Researcher: The target is a bacterial SMI1/KNR4 family protein, and the binder is a nanobody.

Target: MPKFDLYPPELLPDGFRYPPELIDIAASGEYVPVGQWWFIDANSKAGRLAYSMRGHDGRNLIPFAKVDDGRGDVACFDGSDRSGDPVVLMLVLDESGRSYSYRNFQEWMKAEAVNS

Starting binder: QVQLVESGGGLVQPGGSLRLSCAASGFISSISIMNWVRQPPGKGLEWVSGISLATGFTVYADSVEGRFTIIRDNDKKMVYLQMTSLKTEDTAVYYCAKDLLAFERIPKNSRFHEGQGTQVTVSS

Predicted structure:
Amino acid sequence: MPKFDLYPPELLPDGFRYPPELIDIAASGEYVPVGQWWFIDANSKAGRLAYSMRGHDGRNLIPFAKVDDGRGDVACFDGSDRSGDPVVLMLVLDESGRSYSYRNFQEWMKAEAVNS
Amino acid sequence: QVQLVESGGGLVQPGGSLRLSCAASGFISSISIMNWVRQPPGKGLEWVSGISLATGFTVYADSVEGRFTIIRDNDKKMVYLQMTSLKTEDTAVYYCAKDLLAFERIPKNSRFHEGQGTQVTVSS
Repeated sequence: MPKFDLYPPELLPDGFRYPPELIDIAASGEYVPVGQWWFIDANSKAGRLAYSMRGHDGRNLIPFAKVDDGRGDVACFDGSDRSGDPVVLMLVLDESGRSYSYRNFQEWMKAEAVNS
Repeated sequence: QVQLVESGGGLVQPGGSLRLSCAASGFISSISIMNWVRQPPGKGLEWVSGISLATGFTVYADSVEGRFTIIRDNDKKMVYLQMTSLKTEDTAVYYCAKDLLAFERIPKNSRFHEGQGTQVTVSS
């Protein structure tokens, strides 16, 4: 499994911190399955495109994963969350009106690992 | 339901230019991402370029950067790929695809390329 980068501090909102577990996953390069989600490499073309869209709807989003199960959603952290355990918010790329969130990264991993 | 139809392919000499079109019918979200992917003869799918329909931000594979330009026309529901300085290795069937962010990981299933594609052949 290839390693992936997280966005560097200069691209992050002041006070935002990634969850420690995601930092560990990114640094290890170890495959961590979460259903049909894949972690976005911030330095890739995908990471740059996702970053470009983070503020489009007025939210301050930090993208970290995308799903390939037909939804096509992009999982993001709330960049305004300064707790070090940020809320997970969805960037929904269609106009279905779907909106959902998870309390934090751990809850997102737990819920989405079921591949439901 | 969106249908995507590619056109504009053809036979061209090395160093030549060609403009591909992707016509979308049906509903397209204003925040959608449109992509070009290609399949060279006997090889798997290779991502080429992407554009945010909302912001116009563009990204390109290293192999085509500086030579290809992805263009949106939201009013006409069109996305184009302007190709210049074509090389024999650009020979492929080209597809447009919606909502692909896995530029190095193109899913084997299906839904991100919905047309028949358009053949580009770069040959002396």

Where do they meet?

Modeller: Mainly along the target's helix from K45 to M53, with strand residues W38 and K66 and nearby loops. Numbering is sequential along each chain, not an antibody scheme. All structures and outcomes here are predictions, with no measurements behind them.

Researcher: Is binding enhanced by the binder swap P107S?

Modeller: No, predicted binding is essentially unaltered. Proline only grazes target D68, and serine finds no lasting contact, so little seems at stake. The starting design remains the running best.

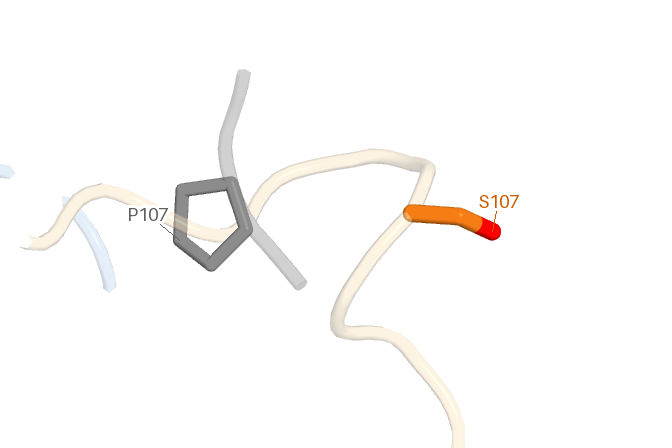
P107S, with the old side chain gray and the new orange; target residues, otherwise blue, are too distant to draw. Throughout, dashed lines are the polar contacts of just the one model drawn; the discussion ignores those that don't recur across predictions.

Researcher: Is A102S a gain or a loss?

Modeller: Seemingly neither; the prediction is a wash. Serine keeps alanine's packing against target W38 and adds a hydrogen bond to target D68. That bond may only repay the cost of taking a hydroxyl out of water.

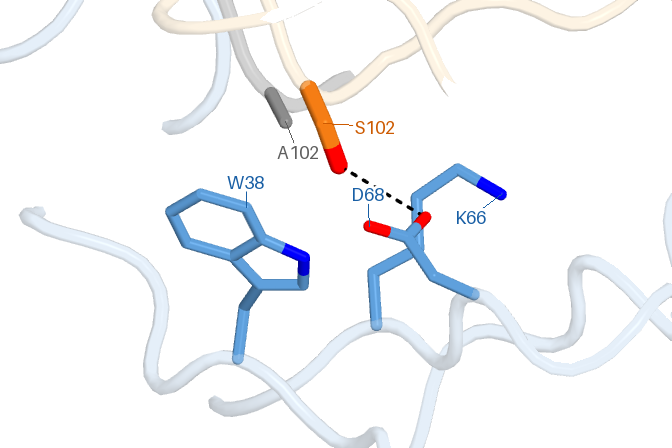
A102S with target W38, K66 and D68.

Researcher: Does F57Y tighten or loosen the complex?

Modeller: Neither; the modelled complex is about as tight. Both rings lie against target R48, L49 and S52. Binder N109 also picks up target D69, without evident benefit.

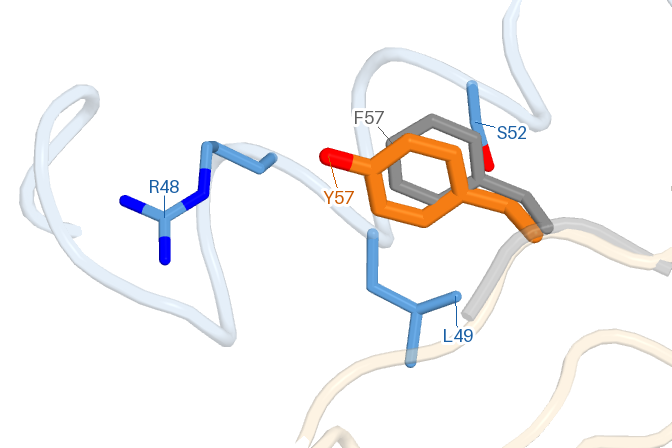
F57Y with target R48, L49 and S52.

Researcher: Does S52D make the binder stick better?

Modeller: Yes, it improves predicted binding and is carried forward. The binder's serine rested against target M53; aspartate instead packs against target S52 and hydrogen-bonds to it and to target H56. The carboxylate probably suits these polar partners enough to outweigh binder F103 losing target A46.

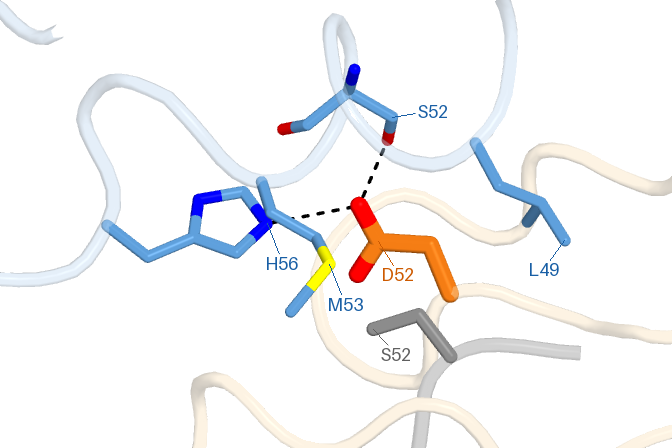
Binder S52D with target L49, S52, M53 and H56.

Researcher: Does the T55M variant outperform the running best?

Modeller: No, it is predicted to underperform badly. Threonine hydrogen-bonded to target S52, whereas the methionine variant cannot be placed reliably. Its longer side chain may not fit, though the cause is uncertain.

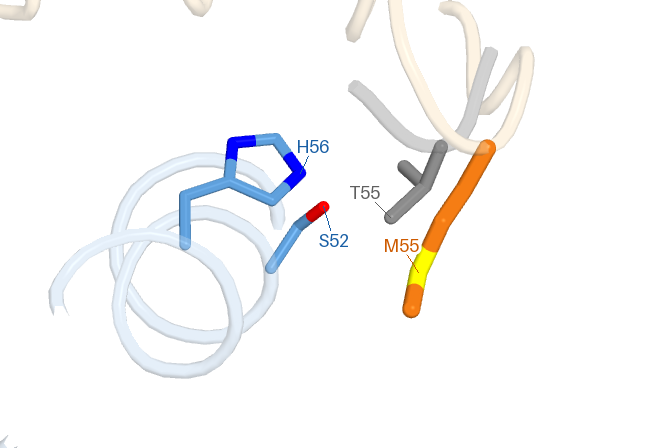
T55M with target S52 and H56.

Researcher: Is binding enhanced by I31T?

Modeller: No, computed binding is essentially unaltered. Both side chains lean on target H56, suggesting that the smaller branched residue suffices. Meanwhile, binder A102 trades target K45 for W38.

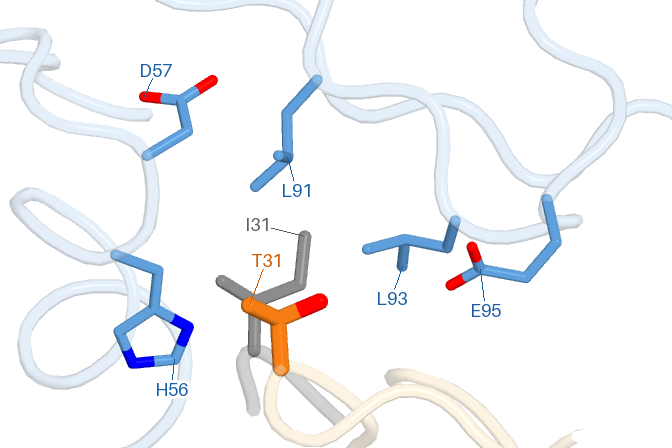
I31T with target H56, D57, L91, L93 and E95.

Researcher: Is G50M a gain or a loss?

Modeller: Seemingly a large loss in predicted binding. Glycine just brushes target L49, and methionine leaves no trustworthy binding arrangement. There may be no room for a long side chain.

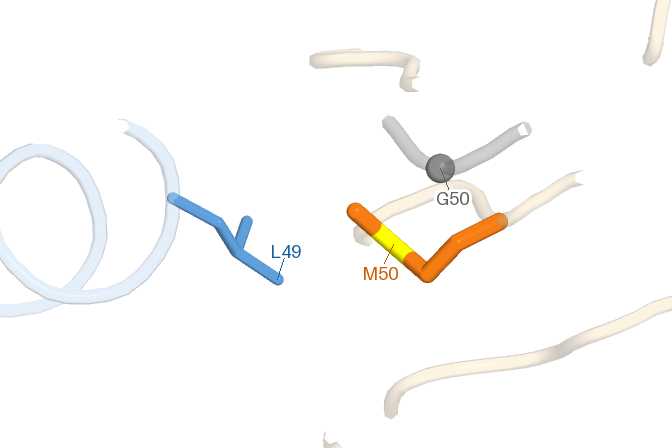
G50M with target L49.

Researcher: Does R105Q tighten or loosen the complex?

Modeller: Neither; modelled binding hardly moves. Glutamine gives up arginine's salt bridge to target D68 but still lies against target W38, so the charge appears dispensable here.

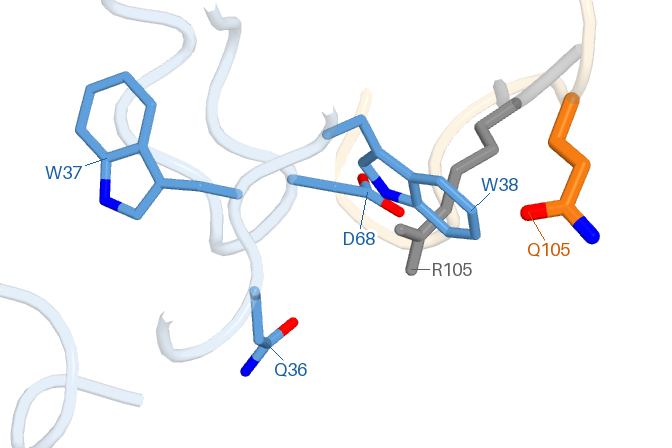
R105Q with target Q36, W37, W38 and D68.

Researcher: Does G50F make the binder stick better?

Modeller: No, it makes predicted binding much worse. Glycine's glancing contact with target L49 again gives way to an unreliable complex. With flexible methionine and aromatic phenylalanine faring alike, bulk is the likely problem.

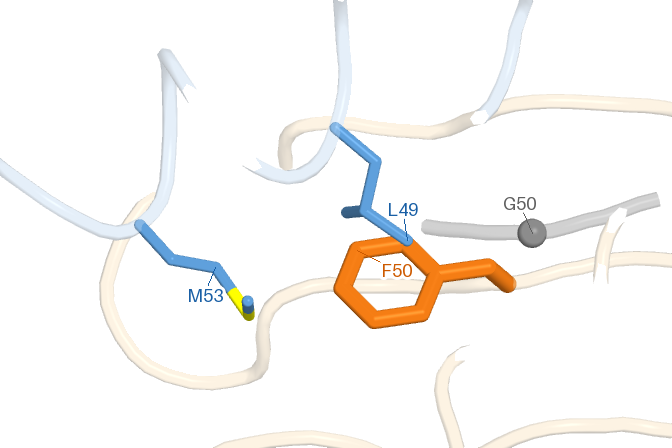
G50F with target L49 and M53.

Researcher: Does V59M outperform the running best?

Modeller: No, it underperforms in the prediction. Valine packs against target K45 and L49, and methionine reaches R48 too. However, binder D52 loses its packing on target S52, and binder A102 loses target K45. The extra length may unsettle neighbouring contacts.

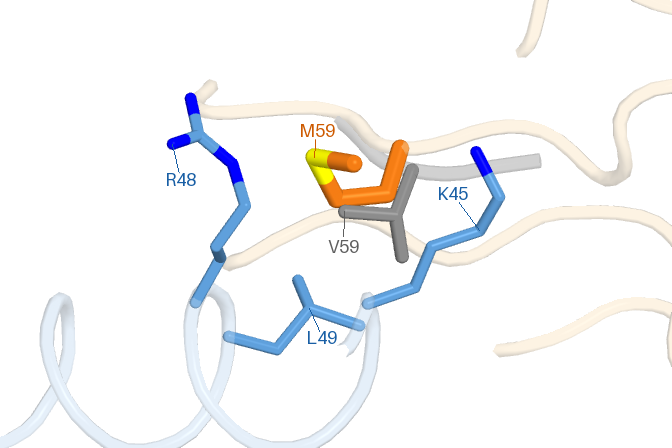
V59M with target K45, R48 and L49.

Researcher: Is binding enhanced by F103V?

Modeller: Yes, predicted binding is greatly enhanced, and the swap joins S52D in the running best. Phenylalanine had no stable contact by this stage, while valine nestles against target K45. Binder I31 gains target D57, binder L100 gains target A46, and binder D99 forms a salt bridge with target K66. In exchange, binder E65 loses its bridge to target K45, and binder L101 leaves target L49 and A50. The smaller residue probably lets its loop settle differently.

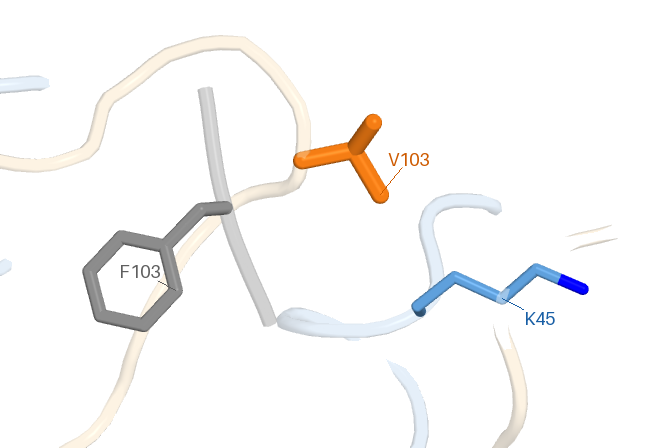
F103V with target K45.

Researcher: Is L100A a gain or a loss?

Modeller: A large predicted loss. Leucine packed against target A46, L49 and K66, with a backbone hydrogen bond to K66; alanine merely skims target L93. The salt bridges from binder K98 and D99 to target E95 and K66 also vanish. Binder L101 returns to target L49 and A50, but apparently cannot replace this hydrophobic anchor.

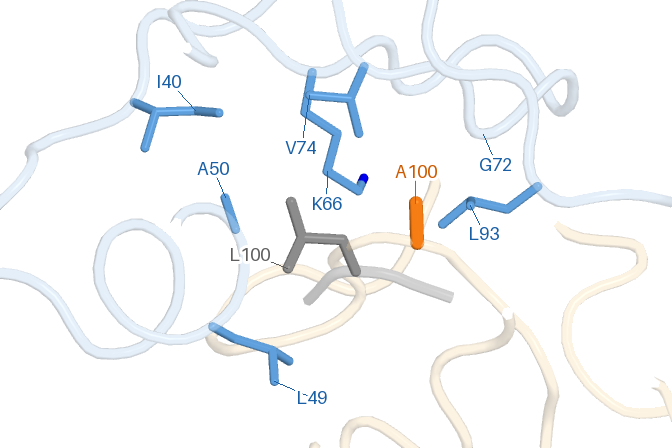
L100A with target I40, L49, A50, K66, G72, V74 and L93.

Researcher: Does I33H tighten or loosen the complex?

Modeller: It loosens the modelled complex sharply. Histidine touches target L49 and M53 just as isoleucine did, but a polar ring probably suits these greasy partners poorly. Binder L100 and A102 lose target A46 and W38 respectively, although binder E65 regains its bridge to target K45.

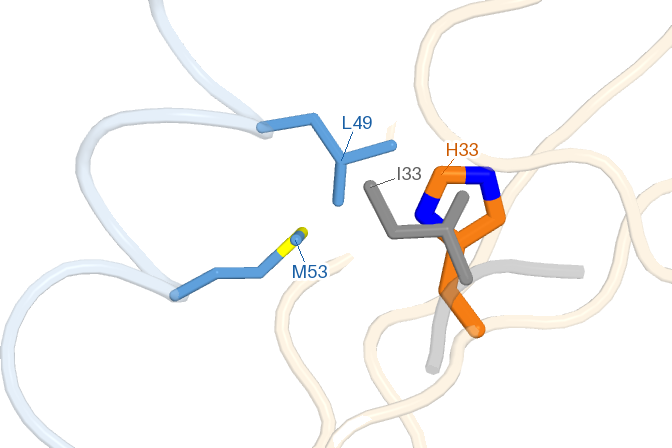
I33H with target L49 and M53.

Researcher: Does V59Y make the binder stick better?

Modeller: No, expected binding is far worse. Valine sat against target K45 and L49, while the tyrosine variant has no dependable placement. Together with V59M, this suggests limited space beside the helix.

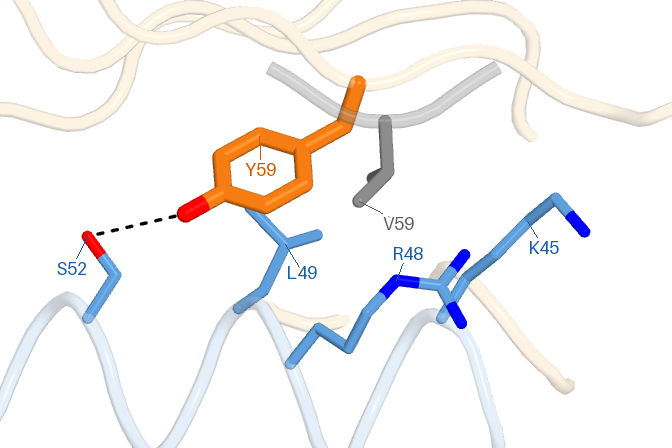
V59Y with target K45, R48, L49 and S52.

Researcher: Does T55S outperform the running best?

Modeller: Yes, it is predicted to outperform, and is kept. Threonine now only brushes target S52 and H56, as does serine, so their own contacts do not explain the gain. Binder D52 adds packing against target M53, perhaps because removing a methyl group lets the loop sit closer.

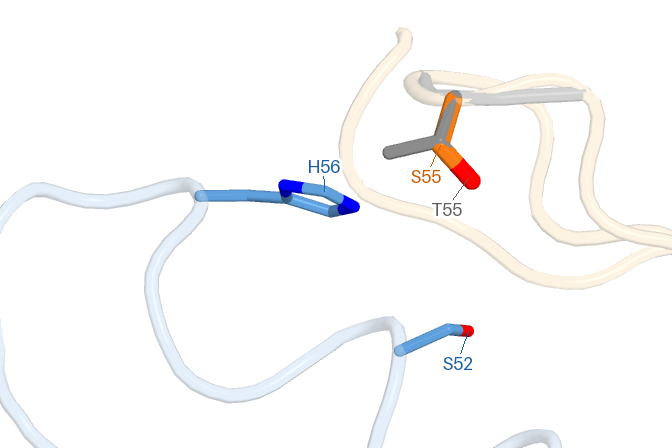
T55S with target S52 and H56.

Researcher: Is binding enhanced by F57W?

Modeller: No, computed binding is greatly diminished. Phenylalanine spans target R48, L49 and S52, but tryptophan retains only S52. Binder D52 loses target M53, and binder S29 and K98 lose hydrogen bonds to target E95 and L93. Since tyrosine was tolerated earlier, the larger double ring may be a poor fit.

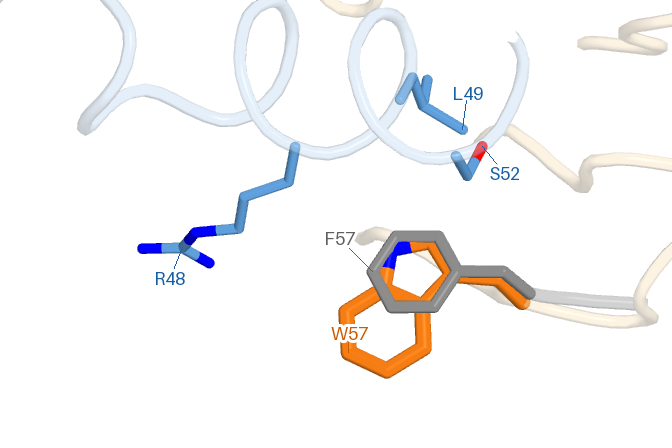
F57W with target R48, L49 and S52.

Researcher: Is R105S a gain or a loss?

Modeller: A large loss, by the prediction. Arginine packed against target W38 and formed a salt bridge with D68; serine scarcely reaches those residues or target K66. Binder S29 and K98 again lose their hydrogen bonds. Glutamine was tolerated without the salt bridge in an earlier design, so reaching target W38 probably matters more than charge.

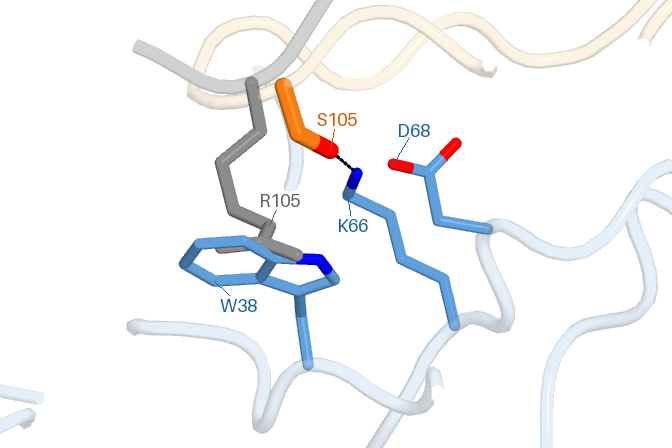
R105S with target W38, K66 and D68.

Researcher: Which design is best overall?

Modeller: S52D/T55S/F103V, which is predicted to bind far better than the start and has a confidently modelled interface.

Final binder: QVQLVESGGGLVQPGGSLRLSCAASGFISSISIMNWVRQPPGKGLEWVSGIDLASGFTVYADSVEGRFTIIRDNDKKMVYLQMTSLKTEDTAVYYCAKDLLAVERIPKNSRFHEGQGTQVTVSS

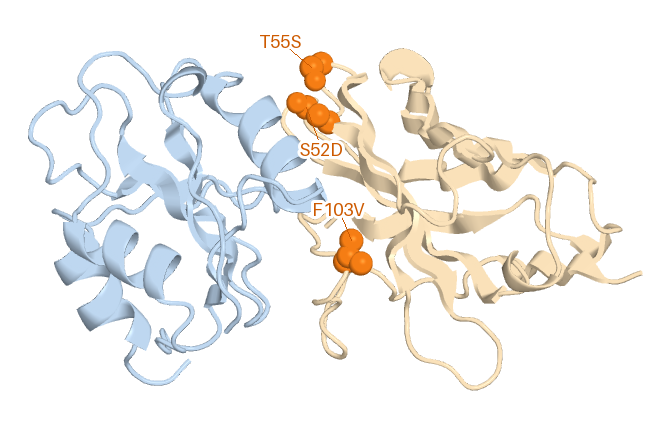
The final complex, with the target pale blue, the binder pale orange and the S52D/T55S/F103V side chains as orange spheres.

Researcher: What does this target want from a binder?

Modeller: The predictions favor closely fitted hydrophobic side chains around target L49: binder I33, a compact V59, a single aromatic ring at 57, and L100 reaching between the helix and target K66 and V74. Around that core, they favor aspartate at binder 52 for target S52 and H56, serine at binder 55, valine over phenylalanine at binder 103, and enough length at binder 105 to reach target W38. Salt bridges from binder D62, K98 and D99 to target K45, E95 and K66 complete the modelled interface, though no swap tests them directly.

The predictions argue against bulk at binder 50, 55 and 59, tryptophan at 57, histidine at 33, and cutting 100 or 105 down to a very small side chain.